Q: How can a small protein grip a surface that mixes greasy side chains, charges and exposed backbone? The target is an enoyl-CoA hydratase from Actinomycetota: MADQAKFIEVFARRGLVPDGLGAWILPRLVGLQKAKELMFFAEDIPAEEALRIGLCNRVVPGDDLVAATTEWAERLAAGPTRSLMLTKWLVNRSLDVDRRTLEDNEAWAVELNSHTLDSREGLASFRERRDPIWRGF

The starting minibinder is: SSAFDGLTFDQRYAIPKAAGILPDMEFISEEEMERLFELMADDDEDDEEKAAEKRRLLRKLLLKLFGKVEVSDGVIVLYDEDGIPDLVIAAAS

Predicted structure:
């Protein structure tokens, strides 16, 4: 079952509700004016509109939802996953800390990542002008 | 040589974690990543035990990358560890 109304219920019921997080994250996703419009009028948002304004990353036919998610999971699994985890932490951190603190966090993340085999493979493959072969550590 | 020479990744991570610089993070072990890559390269459609093991390791990896995965009809949401959506895939009707 693919249903644009259910997408909106998930966000309205989970991410935009009264603990205050909706008012914090929604402007960061869609901008201040669109965030206020969504909050004032509380209308269901079709999936293609959600994609256009930044509420979702991808829209697929309903029968393809599991396959599309599996494909993204496998692409992530085939990547430099320790680097990806550290990168996600930094991106999320940027919402909560000033620039100087984030710079310090980056330095530690970069130093830790430099001790992975994937960081060595990334540099080697770049020098050799080939696609990297990641190992996830 | 430096005090860090010869340390594993986990041992190196523990230092800034103990100092309060890095957060609690759980990394998939080298052994499990090697196994996952073996299963991803193996295209044996008839081996349900291998398919189930692959799904379990993929799910474990996703939970380490995102913290929480929610699946409902029409939408899949990957949340960060604070419950804020990171990635959302939606179904068109």
């Amino acid at each position: 079952m693919a249903d644009q109304a259910k997408f909106i219920e998930v966000f309205a019921r989970r991410g935009l509700v009264p603990d205050g997080l909706g008012a914090w994250i929604l402007p960061r996703l869609v901008g201040l004016q669109k965030a206020k419009e969504l909050m004032f009028f509380a209308e269901d948002i079709p999936a293609e509109e959600a994609l256009r304004i930044g509420l979702c990353n991808r829209v697929v036919p309903g029968d393809d939802l599991v396959a599309a998610t599996t494909e993204w999971a496998e692409r992530l699994a085939a990547g430099p996953t320790r680097s990806l985890m550290l990168t996600k932490w930094l991106v999320n951190r940027s919402l909560d800390v000033d620039r100087r603190t984030l710079e310090d966090n980056e330095a530690w993340a970069v130093e830790l990542n430099s001790h992975t085999l994937d960081s060595r493979e990334g540099l080697a493959s770049f020098r050799e002008r080939r696609d990297p072969i990641w190992r996830g550590f | 040589s430096s005090a860090f020479d010869g340390l594993t990744f986990d041992q190196r991570y523990a230092i800034p974690k103990a100092a309060g610089i890095l957060p609690d993070m759980e990394f998939i072990s080298e052994e499990e990543m090697e196994r996952l890559f073996e299963l991803m390269a193996d295209d044996d459609e008839d081996d349900e035990e291998k398919a189930a093991e692959k799904r379990r390791l993929l799910r474990k990896l996703l939970l380490k990358l995102f913290g929480k995965v929610e699946v409902s009809d029409g939408v899949i949401v990957l949340y960060d560890e604070d419950g804020i959506p990171d990635l959302v895939i939606a179904a068109a009707s």

A: It must cover nonpolar patches while leaving buried polar groups with partners. Every structure and binding effect discussed here is computed, not measured. Each variant is made from, and compared with, the best design so far, the incumbent.

Q: In the binder, F9 rests on target R82, L112 and T116, and F37 on target A77, A78, W134 and R135. What do F9→I and F37→Y do?

A: Predicted binding is reduced. Y37 keeps its neighbors and adds a hydrogen bond to the backbone of target A77, but I9 retains only target R82. Losing the ring at 9 may be the cost, though the mutations are not separated.

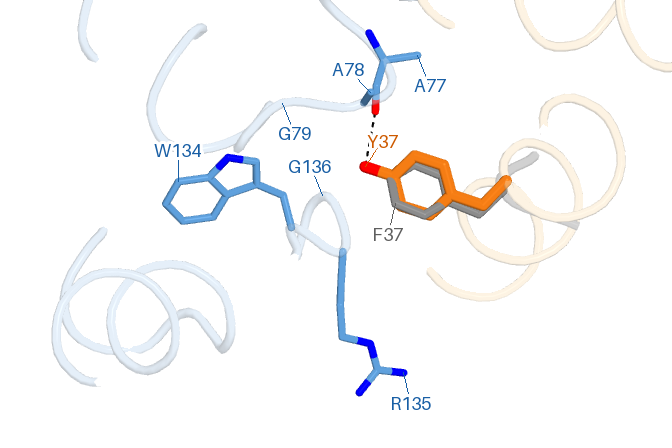
F37→Y beside target A77, A78, W134 and R135, with the old side chain gray, the new one orange and target residues blue. The close-ups each come from a single predicted structure, whose polar contacts are dashed; a bond that most other predictions lack is treated as absent in the text.

Q: Binder L22 touches target W89, while binder E34 forms a salt bridge with target R135 and lies against F137. What about L22→H with E34→A?

A: Predicted binding is sharply reduced. No reliable pose emerges, so new contacts cannot be read. Losing a greasy contact, a charge pair or both could be responsible.

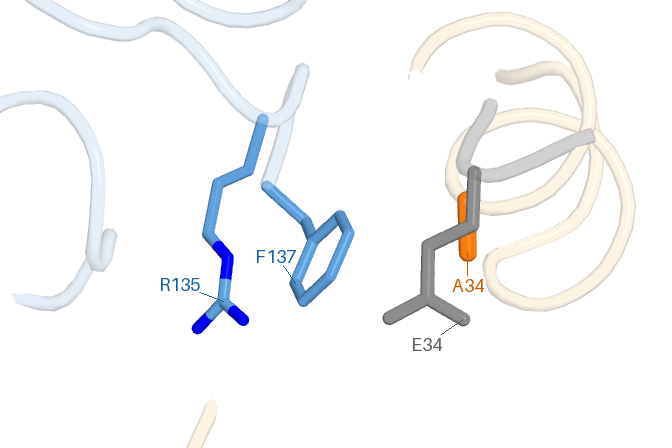
E34→A with target R135 and F137.

Q: Binder V75 sits against target F7. How does V75→M fare?

A: Predicted binding is essentially unchanged, and the incumbent stays. Methionine reaches target K6 and V10 as well as F7, so touching more residues need not bring a gain.

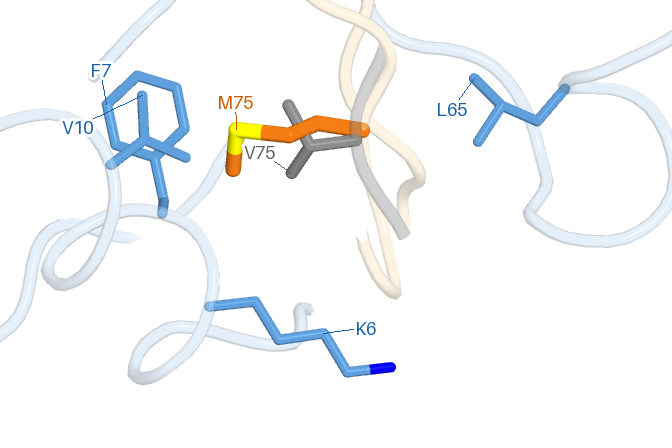
V75→M with target K6, F7 and V10.

Q: And L87→N, where the binder's leucine lies on target W72?

A: That reduces predicted binding. Asparagine hydrogen-bonds to target N57 but leaves W72, and binder V88 loses its backbone pairing with target R58. The new bond apparently cannot replace nonpolar packing and a well-seated strand.

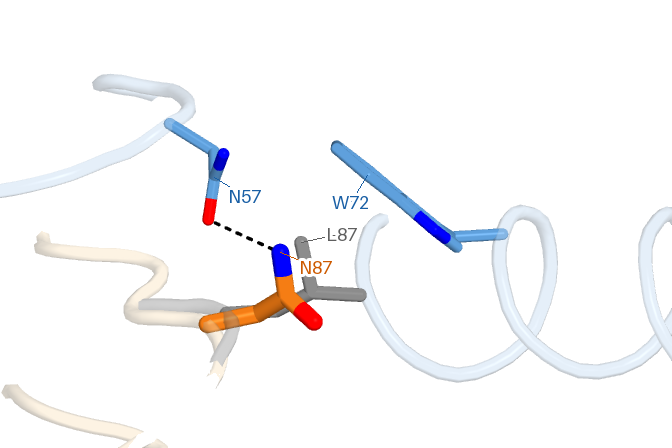
L87→N with target N57 and W72.

Q: Suppose L87→T comes with Y13→F and L36→S. Binder Y13 contacts target L112, and binder L36 grazes target A77.

A: Predicted binding is reduced here too. F13 and T87 keep their partners, while S36 has no stable one. Binder V88 again loses its bond to target R58, hinting that leucine at 87 helps seat the strand, though any of the three mutations could contribute.

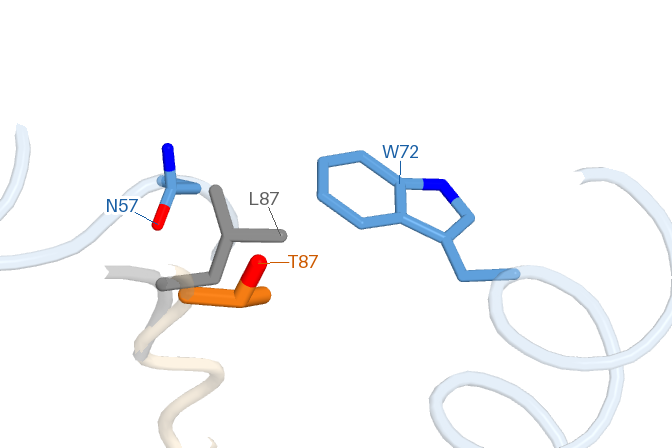
L87→T with target N57 and W72.

Q: What if F9→Y alone adds a hydroxyl to the ring touching target R82, L112 and T116?

A: The result is reduced predicted binding. Y9 keeps only target R82, and binder R12 loses its hydrogen bond to target H115. The hydroxyl probably fits poorly where the plain ring sits.

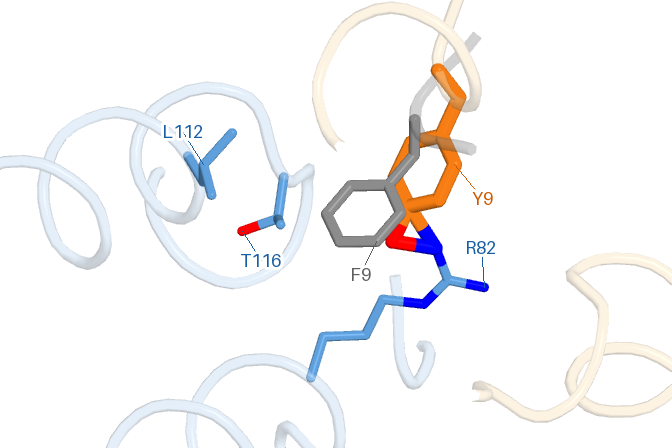
F9→Y with target R82, L112 and T116.

Q: Take F37→H with S72→K. Binder F37 lies among target A77, A78, W134 and R135, and binder S72 has no regular partner.

A: Predicted binding is improved, and this variant becomes the incumbent. H37 hydrogen-bonds to the backbone of target A77 and stays against R135, while K72 finds no lasting contact. A compact polar ring may suit this spot, but tyrosine makes that bond too, and the lysine's share is unknown.

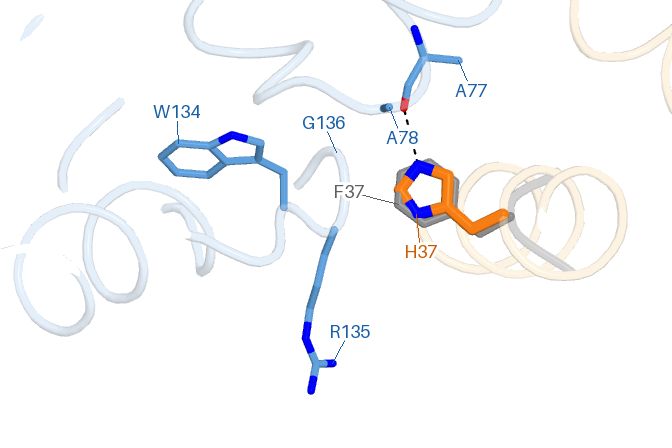
F37→H with target A77, A78, W134 and R135.

Q: What happens when F9→Y joins P16→R and E26→D? Binder F9 lies on target R82, L112 and T116, binder P16 touches target W108, and binder E26 brushes target M85.

A: Together they reduce predicted binding. R16 keeps target W108 and gains a salt bridge to E111, while D26 drifts out of contact. Y9 moves onto target E111, L112 and H115, bonding to the L112 backbone, and binder R12 loses target H115. Tyrosine may again be disturbing this patch.

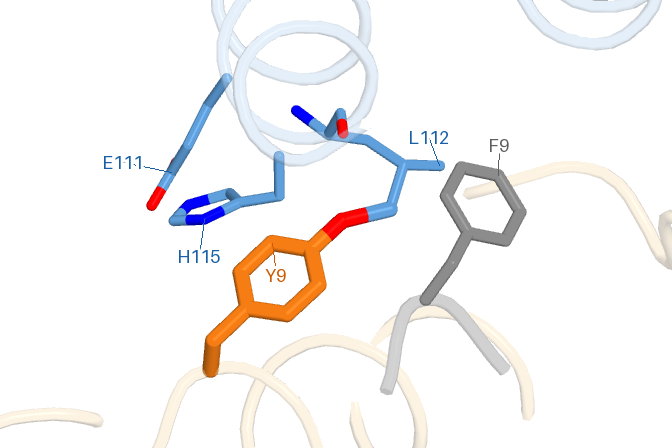
F9→Y with target E111, L112 and H115, the old binder overlaid on the new pose.

Q: Binder A90 touches target F7 and C56, and its backbone pairs with target R58 and V60. What does A90→M bring?

A: Improved predicted binding, and the mutation is carried forward. M90 preserves the backbone pairing and the contact with target C56, trading F7 for A47 and A50. The long, flexible side chain likely fills nonpolar space that alanine cannot reach.

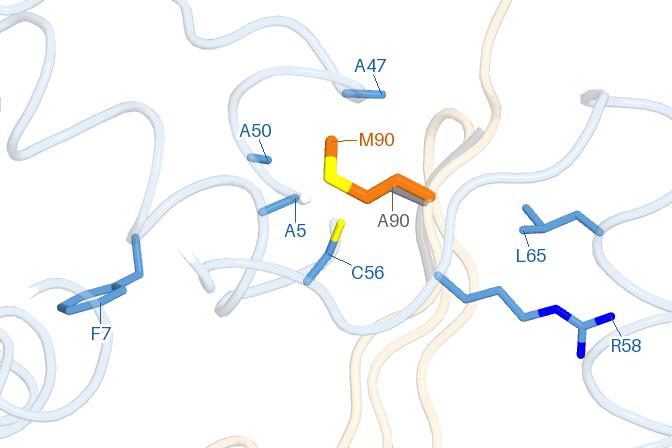
A90→M with target F7, A47, A50, C56 and R58.

Q: Consider R12→L, P16→L and I28→M. Binder R12 hydrogen-bonds to target H115, binder P16 meets target W108, and the backbone of binder I28 bonds to target R82.

A: This set improves predicted binding, and all three enter the incumbent. L12 lies across target E111, L112 and H115, while L16 and M28 keep their predecessors' contacts. Broader nonpolar coverage may help, as may removing proline from a helix, but no mutation can be credited alone.

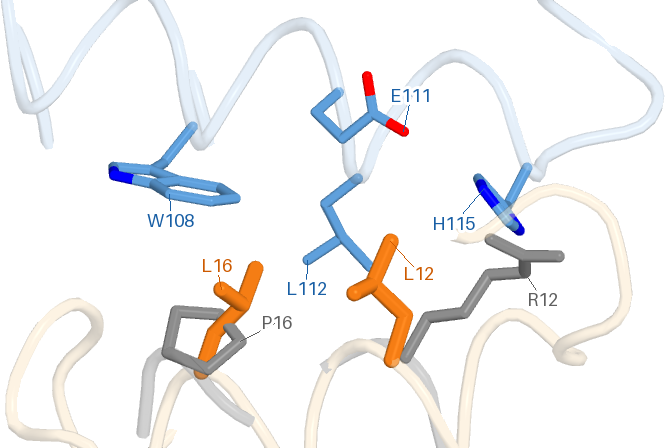
R12→L and P16→L with target W108, E111, L112 and H115.

Q: How about D5→S, F9→I and L87→K? Binder D5 skims target H115, binder F9 now contacts target R82, L112, H115 and T116, and binder L87 covers target W72.

A: Predicted binding is greatly reduced. S5 changes little, I9 loses target R82 and T116, and K87 brings a charge alongside target N57 and W72. Positions 9 and 87 are the likelier causes, since each has already suffered from a lone mutation.

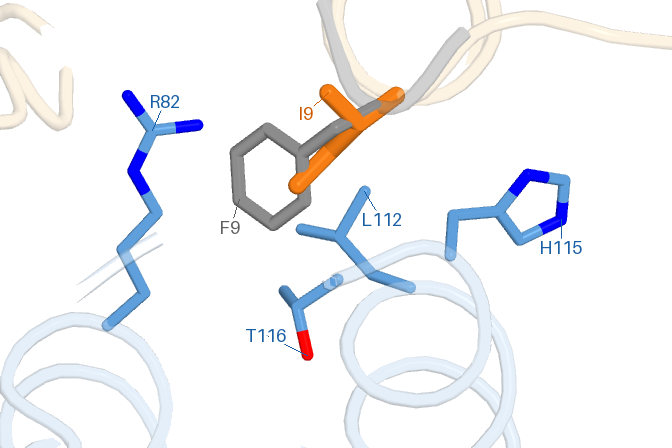
F9→I with target R82, L112, H115 and T116.

Q: Binder Y13 rests on target L112, binder K68 has no consistent partner, and binder P85 just reaches target L16 and I25. What follows from Y13→R, K68→Y and P85→R?

A: Predicted binding is reduced. R13 still touches target L112, while Y68 and R85 hold nothing steadily. Binder F66 and D86 stop packing against target K88, perhaps because proline helps shape the loop, but the contacts leave the cause unclear.

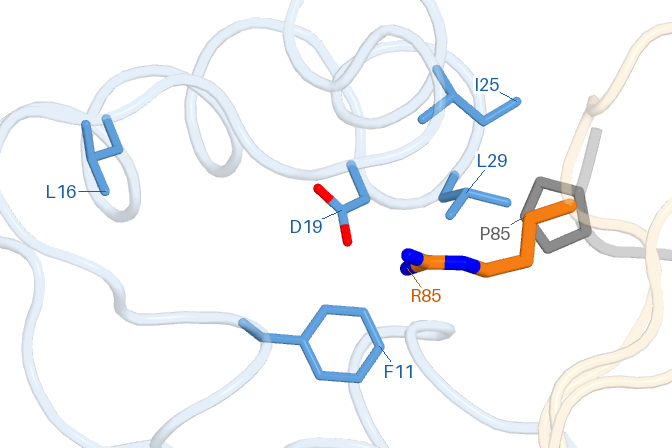
P85→R with target F11, L16, D19 and I25.

Q: What of P23→F and A91→Y, where binder P23 touches target W89 and binder A91 touches target L65?

A: The pair reduces predicted binding. F23 keeps target W89, bonds to it through the backbone and adds R93, while Y91 spreads over target V60, P61, G62 and L65. Binder F4, M33 and F66 lose contacts, so the bulky rings may unsettle the fit elsewhere.

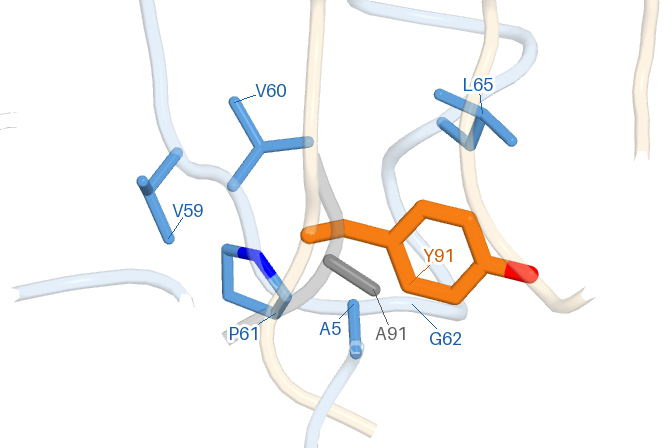
A91→Y with target V60, P61, G62 and L65.

Q: Binder L16 leans on target W108. Does L16→F matter?

A: It leaves predicted binding about level and is not kept. The ring adds target E111 and L112, but leucine seemingly covers enough already.

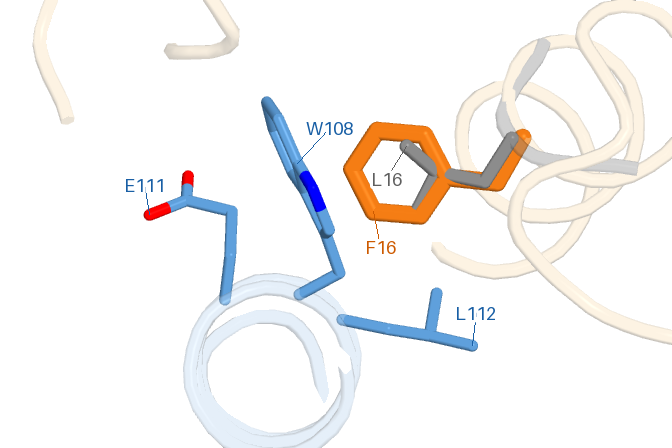
L16→F with target W108, E111 and L112.

Q: And E26→T, E30→A and K72→I? Binder E26 grazes target M85, binder E30 lies against target F137, and binder K72 lightly meets target A12, R13 and G15.

A: Predicted binding holds steady, so the incumbent remains. T26 and A30 keep the same partners, and I72 only brushes target R14. These three charges appear dispensable as a group.

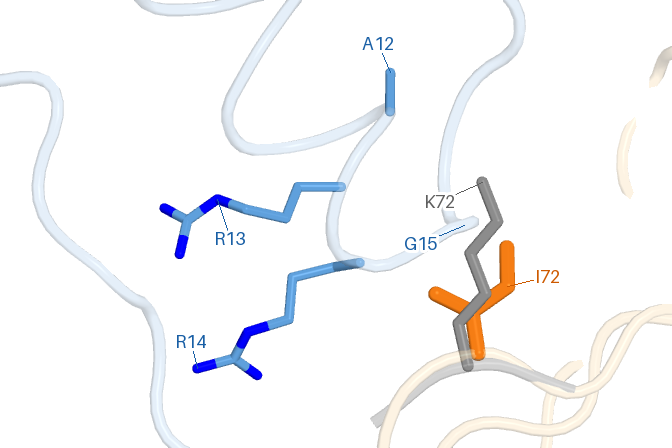
K72→I with target A12, R13, R14 and G15.

Q: Binder T8 skims target H115, and binder I89 nestles among target R58, V60, L65, A68 and W72. What do T8→Q and I89→Y change?

A: They reduce predicted binding. Q8 remains marginal. Y89 keeps target R58 and W72 and gains T69, but loses V60, L65 and A68, while binder V88 loses its backbone bond to target R58. The ring is probably too large for the strand to lie properly.

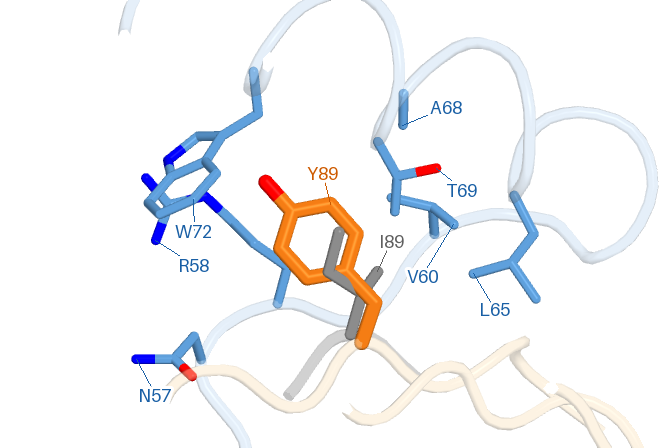
I89→Y with target R58, V60, L65, A68, T69 and W72.

Q: Binder L16 and I21 both touch target W108, and binder Y79 lies on target L16, bonding to the backbone there and at G15. How do L16→I, I21→E and Y79→W fare?

A: Predicted binding is much the same, and the variant is not adopted. I16 and E21 stay on target W108, with E21 adding hydrogen bonds to target N105. W79 gives up tyrosine's bonds and moves to target F7 and F11. Gains and losses may cancel.

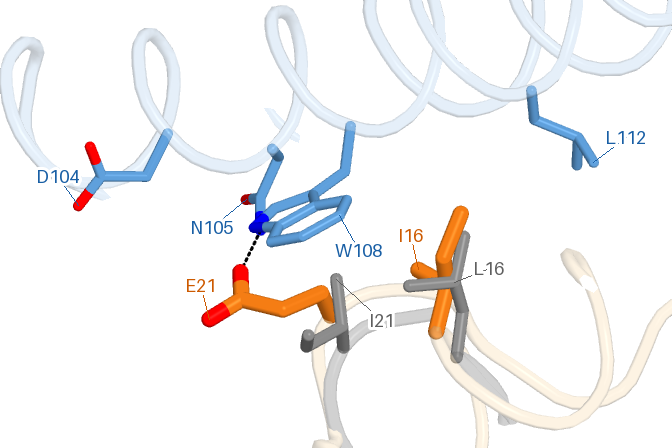
I21→E and L16→I with target N105, W108 and L112.

Q: Which design comes out best overall?

A: The one carrying R12→L, P16→L, I28→M, F37→H, S72→K and A90→M. Its predicted binding is greatly improved over the start, and its modelled interface is confident. Its sequence is: SSAFDGLTFDQLYAILKAAGILPDMEFMSEEEMERLHELMADDDEDDEEKAAEKRRLLRKLLLKLFGKVEVKDGVIVLYDEDGIPDLVIMAAS

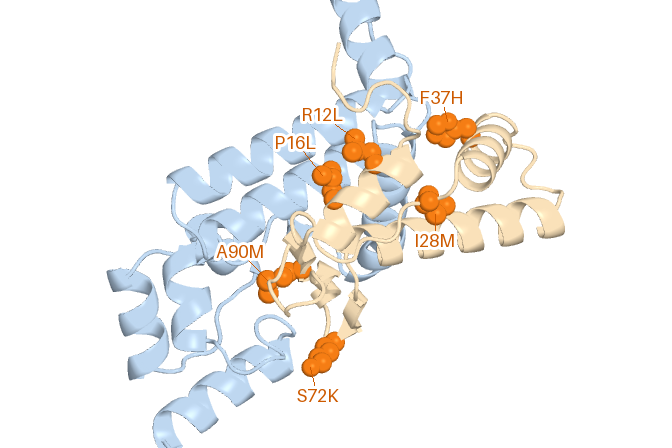
The final complex, with the target pale blue, the binder pale orange and side chains that differ from the start as orange spheres.

Q: What does this target want from a binder?

A: The predictions favor a binder strand paired with the backbone of target N57, R58 and V60, carrying fitted nonpolar side chains: leucine at 87 on target W72, isoleucine at 89 beside it, and methionine at 90 reaching target A47 and A50.

On the binder's first helix they favor phenylalanine at 9 and, less certainly, leucine at 12 near target L112 and H115, with a nonpolar residue at 16 on target W108. Histidine at binder 37 appears to suit the backbone of target A77. Binder L22 and E34 are worth keeping, although their roles are not separated.

The predictions disfavor tyrosine or isoleucine at binder 9, polar or charged residues at 87, and probably bulky rings at 89 or the pair 23 and 91. Extra contacts and hydrogen bonds tend not to pay when they displace existing packing or backbone pairing.